The target is a Dermabacter protein annotated as a polyketide cyclase / dehydrase and lipid transport protein.

Target sequence: MSDARTLSRTDYTFRARGHFALSQDEAWDRMTQQWLPAWLGLQSIPLMVGGPLVKNPGKNRQIIGKVLGSALGHRIRVEYDSPLVSARIIVQATLMEDEGATVLELDVEHAPSHDALETLREAWSERVAAAEAEVAREHEAHRAL

Starting antibody Fv: VH: QVQLQESGPGLVKPSETLSLTCTVSGFLVSFNFLHWVRQAPGKGLEWLGVITHNGNTFYNTPFTSRLTISVDTSKNQFSLKLSSVTAADTAVYYCARVLMLAIAHWGQGTLVTVSS VL: EIVLTQSPDFQSVTPKEKVTITCRASQSVQILLHWYQQKPDQSPKLLIKHISKLESGIPSRFSGSGSGTDFTLTINSLEAEDAATYYCQQSFQWPYTFGQGTKLEIK

Structure prediction before any mutation:
């Protein structure tokens, strides 16, 4: 009897999830222009495969990672040097429609240890929850107008 | 339903400031890149500039000294000021919203005539 | 500044015919090339984004193709309501730029 569910590098992977009262195009723009750059400590990120993740543009410029995959409006996958765990990790953001709203699934992969995984899980879950709360406050404010 | 609507004086005297307001519904101005585009009568489309969600602006080269784009988040509006106008600034002015790096939503346009 | 050059400037076409409009960019804009339709006395309307992605509500007779610097808008089996001016536009960098436009008339 085989057990295909017990094997994986995904033991060092976690997923955070957020639900947003935004269309998928709106959520994509918010995530790629605001949330993901801020979470990575960058002013901006490129959207095309191979694009470098650049820290401190202009002054002490440093490449800390790159875009590994991109399906515009749906998914972006990057690798970057995480200061939280002093290691290169993979972050993938995937957007899915849910009856006029959008679900963000944020996967963090290649944590270098179990302790690093827990540090990353706490930080990234908090980031996604804060973004979710931000949009909820905006939606409430918009309805009041 | 997303709507953008331009408002402002339809006639402006030469050397004065053209001032337009875009009133927005269906999204919040504070979290969008907001653009102005114009079209002189019988001519093509000309991009004027953008204000980002951080309040940063970029103006097309011919307008860098005369154009101001600003946001009023309390009214969910953004605006255009173009100083020192001439007859060459006579055009239909459109406010616009970009999604996925394409201009997804356009205002209805308002004609501004620069004439004595 | 990225210059977009459309061809032709003007075309008079018979209904049901295939129409092709080209747009050539002065440098690569990757996939960030979009097409707009503007009918007389109306605002422009986004038809196609990212070279070939048809916007919701746009008839399937419209299609886009190309890569990098050479792009094409195709109308398969032209309808009378397609009489309009068509613009390409790039968003690869600021300033955004438009092609000069292609006016289609129905004959």
């Amino acid at each position: 009897m085989s057990d295909a569910r017990t094997l994986s590098r995904t033991d060092y992977t976690f997923r955070a999830r957020g639900h947003f009262a935004l269309s998928q195009d709106e959520a994509w723009d918010r995530m790629t222009q605001q949330w993901l750059p801020a979470w990575l400590g960058l002013q901006s990120i490129p959207l095309m495969v191979g694009g470098p993740l650049v820290k401190n543009p202009g002054k002490n410029r440093q490449i800390i990672g790159k875009v590994l995959g991109s399906a515009l409006g749906h998914r972006i996958r990057v690798e970057y040097d995480s200061p939280l765990v002093s290691a290169r990790i993979i972050v993938q953001a995937t957007l899915m429609e849910d009856e006029g709203a959008t679900v963000l699934e944020l996967d963090v992969e290649h944590a270098p240890s179990h302790d690093a995984l827990e540090t990353l899980r706490e930080a990234w879950s908090e980031r996604v929850a804060a973004a979710e709360a931000e949009v909820a406050r905006e939606h409430e404010a918009h309805r009041a107008l | 339903q997303v709507q953008l609507q331009e408002s402002g004086p339809g006639l402006v005297k030469p050397s004065e400031t053209l001032s337009l307001t875009c009133t927005v519904s269906g999204f919040l101005v504070s979290f969008n890149f907001l653009h102005w585009v114009r079209q002189a009568p019988g001519k093509g489309l000309e991009w004027l500039g953008v204000i980002t969600h951080n309040g940063n602006t970029f103006y097309n080269t011919p307008f860098t000294s005369r154009l101001t784009i600003s946001v009023d988040t309390s009214k969910n509006q953004f605006s255009l000021k173009l100083s020192s106008v001439t007859a060459a600034d006579t055009a239909v002015y459109y406010c616009a919203r970009v999604l996925m790096l394409a201009i997804a939503h356009w205002g209805q346009g308002t004609l501004v005539t620069v004439s004595s | 500044e990225i210059v977009l050059t459309q061809s032709p400037d003007f075309q008079s076409v018979t209904p049901k015919e295939k129409v092709t409009i080209t747009c050539r960019a002065s440098q690569s804009v990757q996939i960030l090339l979009h097409w707009y339709q503007q009918k007389p006395d109306q605002s422009p309307k986004l038809l196609i984004k990212h070279i070939s992605k048809l916007e919701s509500g746009i008839p399937s007779r419209f299609s886009g193709s190309g890569s990098g610097t050479d792009f094409t808008l195709t109308i398969n089996s032209l309808e009378a309501e397609d009489a309009a001016t068509y613009y390409c536009q790039q968003s690869f960098q600021w300033p955004y730029t438009f092609g000069q436009g292609t006016k289609l008339e129905i004959k």

The target site is largely helical and rich in acidic residues, including Asp25, Glu26, Asp29 and Glu138. It also offers Trp28, Arg30, Gln33, Gln34 and His142 on helices, and Met48 and Leu72 on loops.

Antibody residues are marked heavy or light and numbered sequentially along each chain; all others belong to the target. However reasonable they look, the structures and outcomes here are computed, and none has been measured.

## Round 1

The starting design is the first incumbent. What happens with leucine in place of heavy Phe27 and lysine in place of heavy Met100?

Result: The variant scores far below the incumbent and cannot be placed reliably on the target. Heavy Phe27 only grazes His142, whereas heavy Met100, in CDR-H3, lies against Asp25, Trp28, Leu72 and Gly73. A charge may be costly in that partly hydrophobic niche, though neither replacement is tested alone.

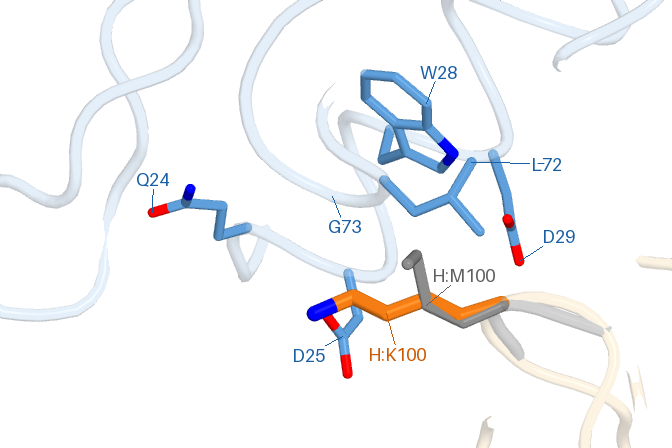
Lysine (new, orange) in place of heavy Met100 (old, gray), with target residues including Asp25, Trp28 and Leu72 (blue). Only one of the repeated predictions is pictured each time, with dashes for its possible hydrogen bonds; only those that persist from model to model count as bonds in the text.

## Round 2

How about aspartate in place of heavy Phe31 and leucine in place of light Lys53?

Result: This pair scores below the incumbent. Heavy Phe31 rests on Arg30 and Glu138. The aspartate forms a salt bridge with Arg30 but sits near Glu26 and Glu138, which probably repel it. The pose shifts, light Lys49 loses its salt bridge to Asp25, and light position 53 gives up a faint contact with His74.

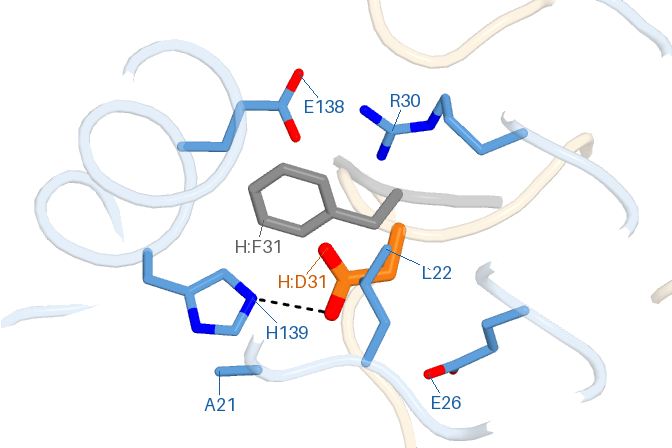
Aspartate in place of heavy Phe31, with target Glu26, Arg30 and Glu138.

## Round 3

What follows from phenylalanine in place of heavy Leu28 and glycine in place of heavy Thr52?

Result: The variant scores about level, and the incumbent stays. In a shifted pose, heavy position 28 keeps His142 and trades Glu138 for His139; heavy position 52 has no lasting contact either way. New hydrogen bonds from heavy Ser30 may offset losses such as the salt bridge from light Lys49.

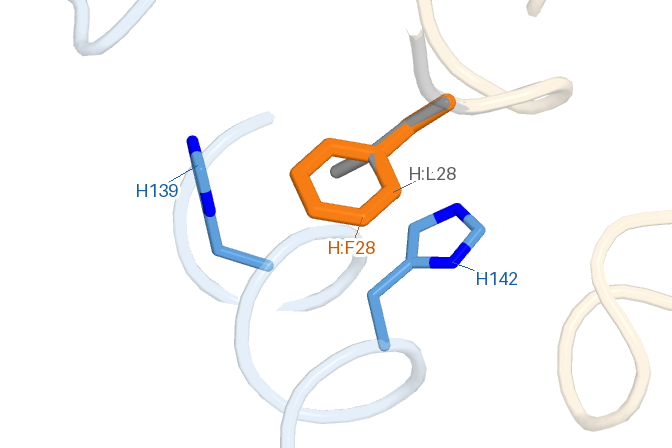
Phenylalanine in place of heavy Leu28, with target His139 and His142.

## Round 4

What do tyrosine in place of heavy Phe31 and phenylalanine in place of light Leu32 do?

Result: They score roughly even with the incumbent and are not kept. The tyrosine adds Glu134 to its neighbours, and light Phe32 reaches Met48 and Leu72, where leucine has no persistent contact. Extra contacts need not improve predicted binding.

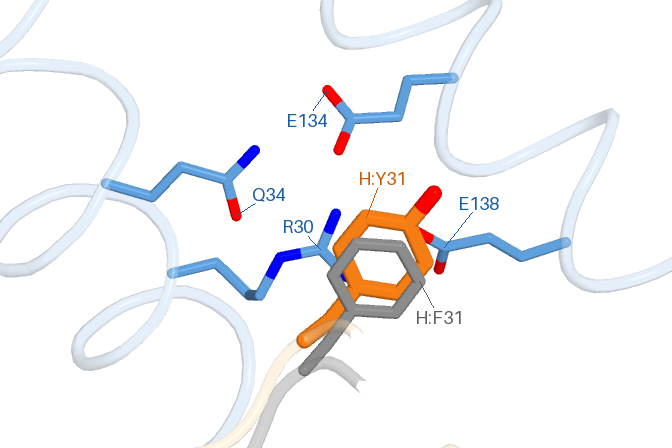
Tyrosine in place of heavy Phe31, with target Arg30, Glu134 and Glu138.

## Round 5

What if the heavy chain takes tyrosine in place of Leu28, proline in place of His53, glutamate in place of Arg97 and glycine in place of Met100?

Result: The design scores far below the incumbent, with no dependable pose. Heavy Arg97 pairs with Glu26, so reversing its charge probably brings repulsion, while glycine removes the side chain lying against Trp28. Blame cannot be divided among the four replacements.

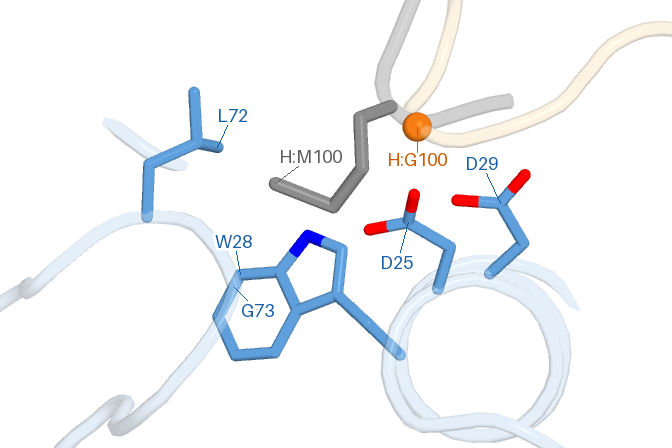
Glycine in place of heavy Met100, with target Asp25, Trp28 and Leu72.

## Round 6

How do glutamine in place of heavy Leu28 and arginine in place of light His50 fare?

Result: Together they score far below the incumbent, and the binding geometry is uncertain. Heavy Leu28 leans on Glu138 and His142, and light His50 on Leu72. More polar, flexible side chains may serve poorly at either spot.

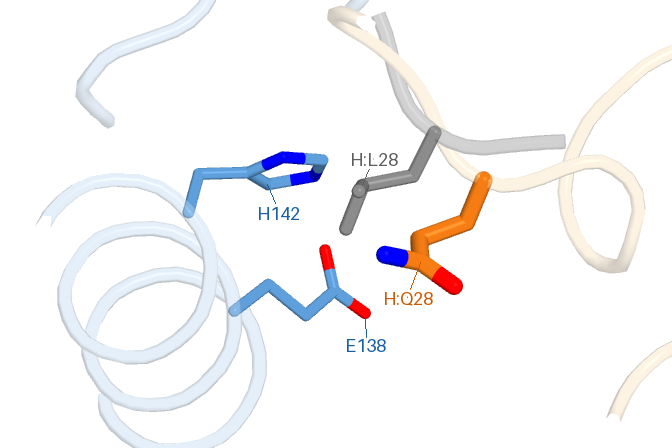
Glutamine in place of heavy Leu28, with target Glu138 and His142.

## Round 7

What comes of tyrosine in place of heavy Phe31 and aspartate in place of heavy Phe33?

Result: Scoring above the incumbent, this pair is carried forward. The tyrosine keeps Arg30 and Glu138, while the aspartate gives up contact with Gln33. Heavy His53 now hydrogen-bonds to Gln33 and heavy Asn76 meets Leu145, though light Ile31 leaves Met48 and Leu72. Since round 4 includes the same tyrosine without a gain, the aspartate may be responsible, perhaps by making room around Gln33.

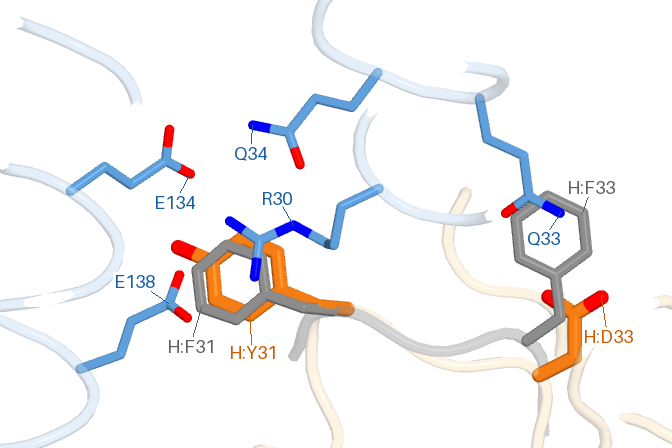
Tyrosine in place of heavy Phe31 and aspartate in place of heavy Phe33, with target Arg30, Gln33 and Glu138.

## Round 8

What about isoleucine in place of heavy Met100 and asparagine in place of light Gln30?

Result: The variant scores above the incumbent and succeeds it. Isoleucine retains Asp25, Trp28 and the backbone hydrogen bond to Asp29, although here it lacks methionine's contacts with Leu72 and Gly73. Light His50 gains contact with Leu72, and light Asn30 just brushes Met48. A less flexible hydrophobic side chain may cost less to hold in place, but either replacement could contribute.

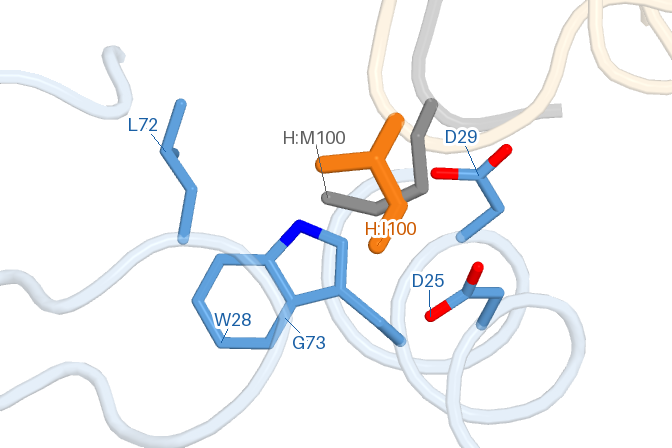
Isoleucine in place of heavy Met100, with target Asp25, Trp28 and Asp29.

## Round 9

What happens with phenylalanine in place of heavy Tyr31, tyrosine in place of heavy His53, glycine in place of heavy Ile100 and asparagine in place of light Ile31?

Result: This set scores far below the incumbent and yields no trustworthy pose. It removes the hydrophobic side chains touching Trp28 and Leu72, along with hydrogen-bond partners for Gln33 and Glu138. Any of these losses could matter.

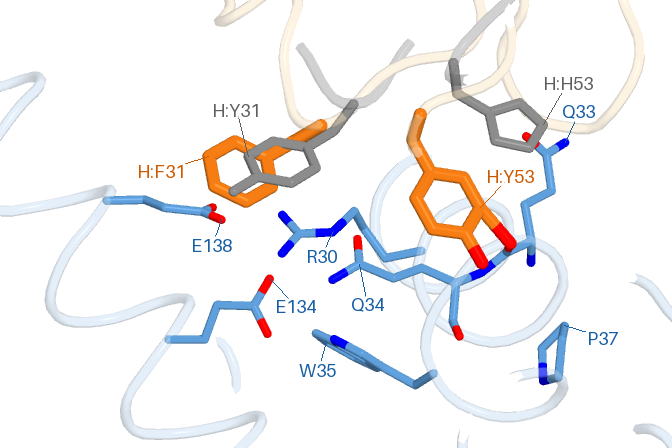
Phenylalanine in place of heavy Tyr31 and tyrosine in place of heavy His53, with target Arg30, Gln33 and Glu138.

## Round 10

How does the design respond to tyrosine in place of heavy Gly26 and valine in place of heavy Arg97?

Result: It scores below the incumbent. Valine loses the salt bridge to Glu26, and tyrosine merely skims His142, to which the glycine's backbone hydrogen-bonds. New packing of heavy Phe27 against Glu26 apparently does not compensate.

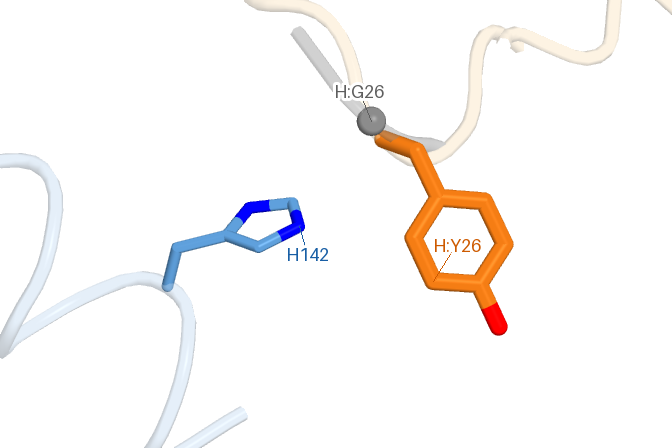
Tyrosine in place of heavy Gly26, with target His142.

## Round 11

What is the effect of lysine in place of heavy Arg97 and asparagine in place of heavy Ile100?

Result: The incumbent stays, as the variant scores below it. Lysine preserves the salt bridge to Glu26 but not arginine's packing. Asparagine keeps isoleucine's contacts and adds a hydrogen bond to Asp25, yet burying an amide beside Trp28 and Leu72 may be costly. Heavy Tyr31 also loses its hydrogen bond to Glu138.

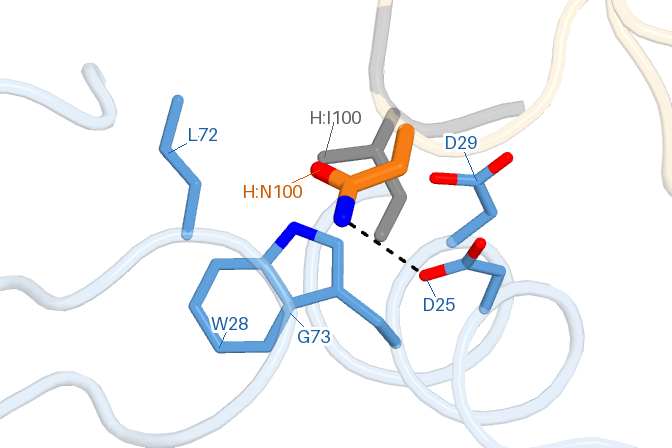
Asparagine in place of heavy Ile100, with target Asp25, Trp28 and Leu72.

## Round 12

What if arginine stands in place of heavy Phe27, heavy Ile100 and light Lys53, with aspartate in place of heavy Tyr31?

Result: The combination scores far below the incumbent, and its pose is unresolved. Plausible causes echo rounds 1 and 2: a long, charged side chain beside Trp28 and an acid near Glu138. Adding positive charge is no guarantee at an acidic site.

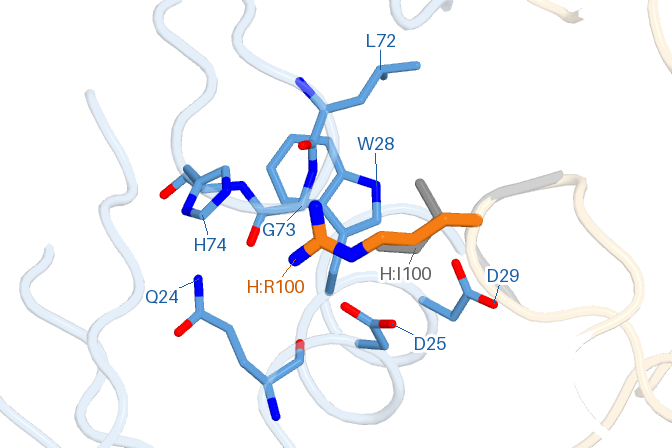
Arginine in place of heavy Ile100, with target Asp25, Trp28 and Leu72.

## Round 13

What follows from phenylalanine in place of heavy Leu28, arginine in place of heavy Leu101, glycine in place of light Ser91 and asparagine in place of light Phe92?

Result: Scoring about level with the incumbent, the variant is set aside. Heavy Phe28 reaches Ala141 and His142 as well as Glu138. The other three positions make no sustained target contact before or after.

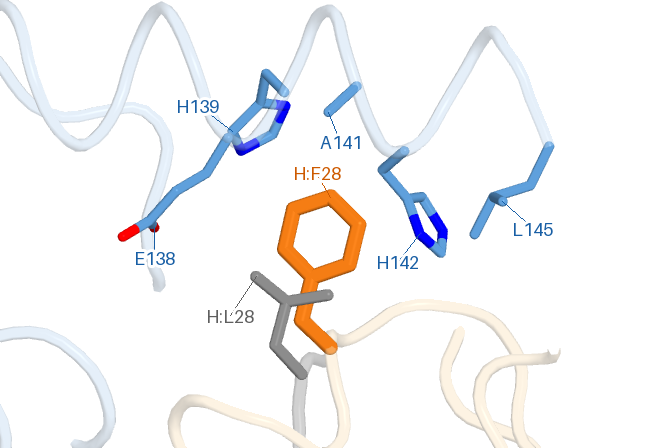
Phenylalanine in place of heavy Leu28, with target Glu138, Ala141 and His142.

## Round 14

How about phenylalanine in place of both heavy Leu28 and heavy Tyr31, aspartate in place of heavy Thr52 and glycine in place of light Ser91?

Result: This design scores above the incumbent, so all four replacements are kept. Heavy Phe28 spans Glu138 and His142, while heavy Phe31 holds Arg30 and Gln34 but lets go of Glu138. The other two positions have no consistent target contact. Heavy Phe28 and light Gly91 also appear in round 13, and the contacts do not explain the gain.

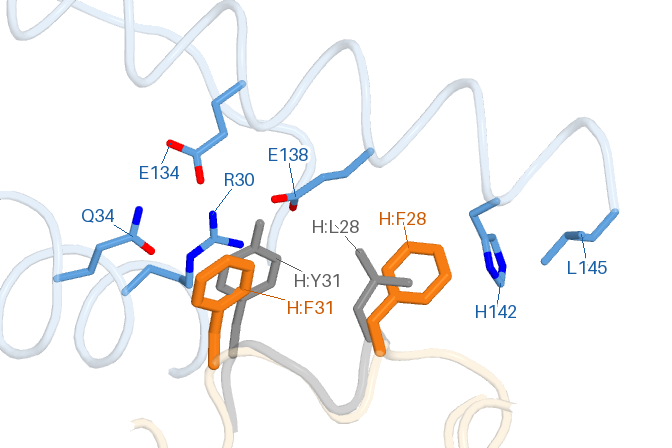
Phenylalanine in place of heavy Tyr31 and heavy Leu28, with target Arg30, Gln34, Glu138 and His142.

## Round 15

What do isoleucine in place of heavy Leu99 and histidine in place of heavy Ile100 do?

Result: They score far below the incumbent, leaving no reliable pose. Heavy Leu99 lies along Asp25 and Glu26, and in this incumbent heavy Ile100 touches Asp25, Trp28 and Leu72. Altered branching at the first position or a polar ring at the second may spoil the loop's fit.

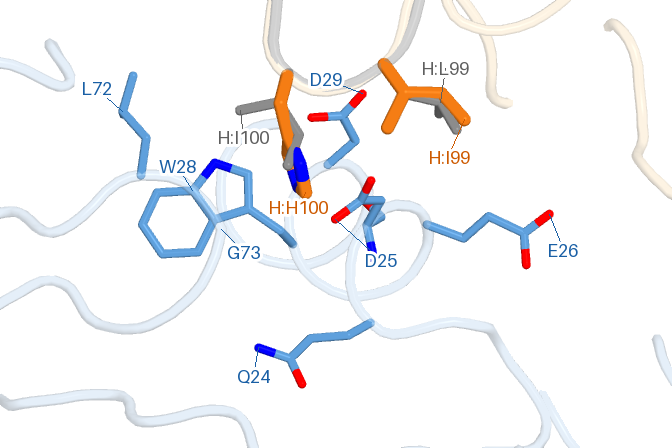
Histidine in place of heavy Ile100 and isoleucine in place of heavy Leu99, with target Asp25, Glu26 and Trp28.

## Round 16

What comes of glutamate in place of heavy Phe28 and tyrosine in place of heavy Ile100?

Result: The variant scores far below the incumbent and cannot be positioned with confidence. Glutamate would put an acid beside Glu138, and tyrosine may be too bulky for the niche at Trp28.

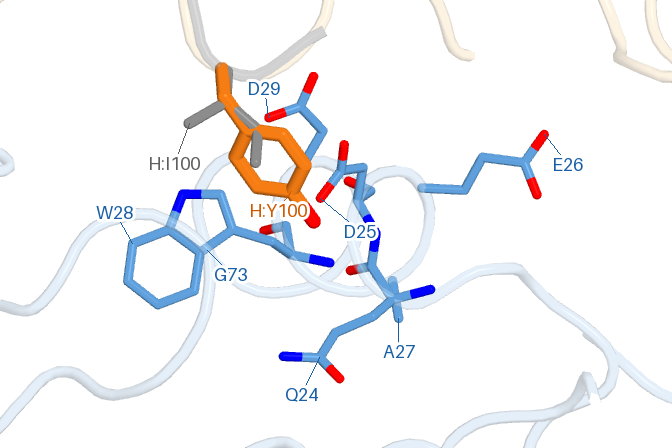
Tyrosine in place of heavy Ile100, with target Asp25, Trp28 and Asp29.

## What this target wants

The best design comes from round 14. It scores far above the start and has a confidently predicted interface. Its new residues are heavy Phe28, Asp33, Asp52 and Ile100, and light Asn30 and Gly91; heavy position 31 is back to phenylalanine.

Final sequence: VH: QVQLQESGPGLVKPSETLSLTCTVSGFFVSFNDLHWVRQAPGKGLEWLGVIDHNGNTFYNTPFTSRLTISVDTSKNQFSLKLSSVTAADTAVYYCARVLILAIAHWGQGTLVTVSS VL: EIVLTQSPDFQSVTPKEKVTITCRASQSVNILLHWYQQKPDQSPKLLIKHISKLESGIPSRFSGSGSGTDFTLTINSLEAEDAATYYCQQGFQWPYTFGQGTKLEIK

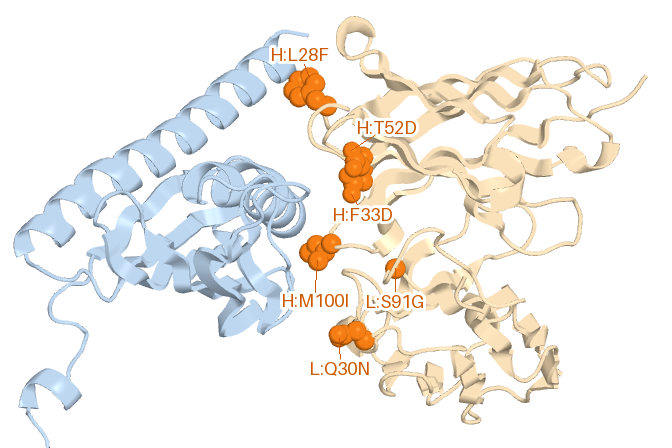
The whole final complex, with the target pale blue, the antibody pale orange and side chains that differ from the start as orange spheres.

Every round combines replacements, so preferences at single positions are inferences. The predictions favor a nonaromatic hydrophobic side chain at heavy position 100, against Trp28 and Leu72, with its backbone hydrogen-bonded to Asp29. Beside it, they favor keeping heavy Leu99 along Asp25 and Glu26, and heavy Arg97 paired with Glu26.

Around this core, they favor leucine or phenylalanine at heavy position 28 against Glu138 and His142, an aromatic ring at heavy position 31 against Arg30, and heavy His53 hydrogen-bonded to Gln33. Light Asn30, Ile31, Leu32 and His50 cover target Met48 and Leu72, while light Lys49 pairs with Asp25.

The predictions disfavor glycine and charged, polar or aromatic residues at heavy position 100, the loss of arginine at heavy position 97, and acids at heavy positions 28 and 31, close to the target's own glutamates.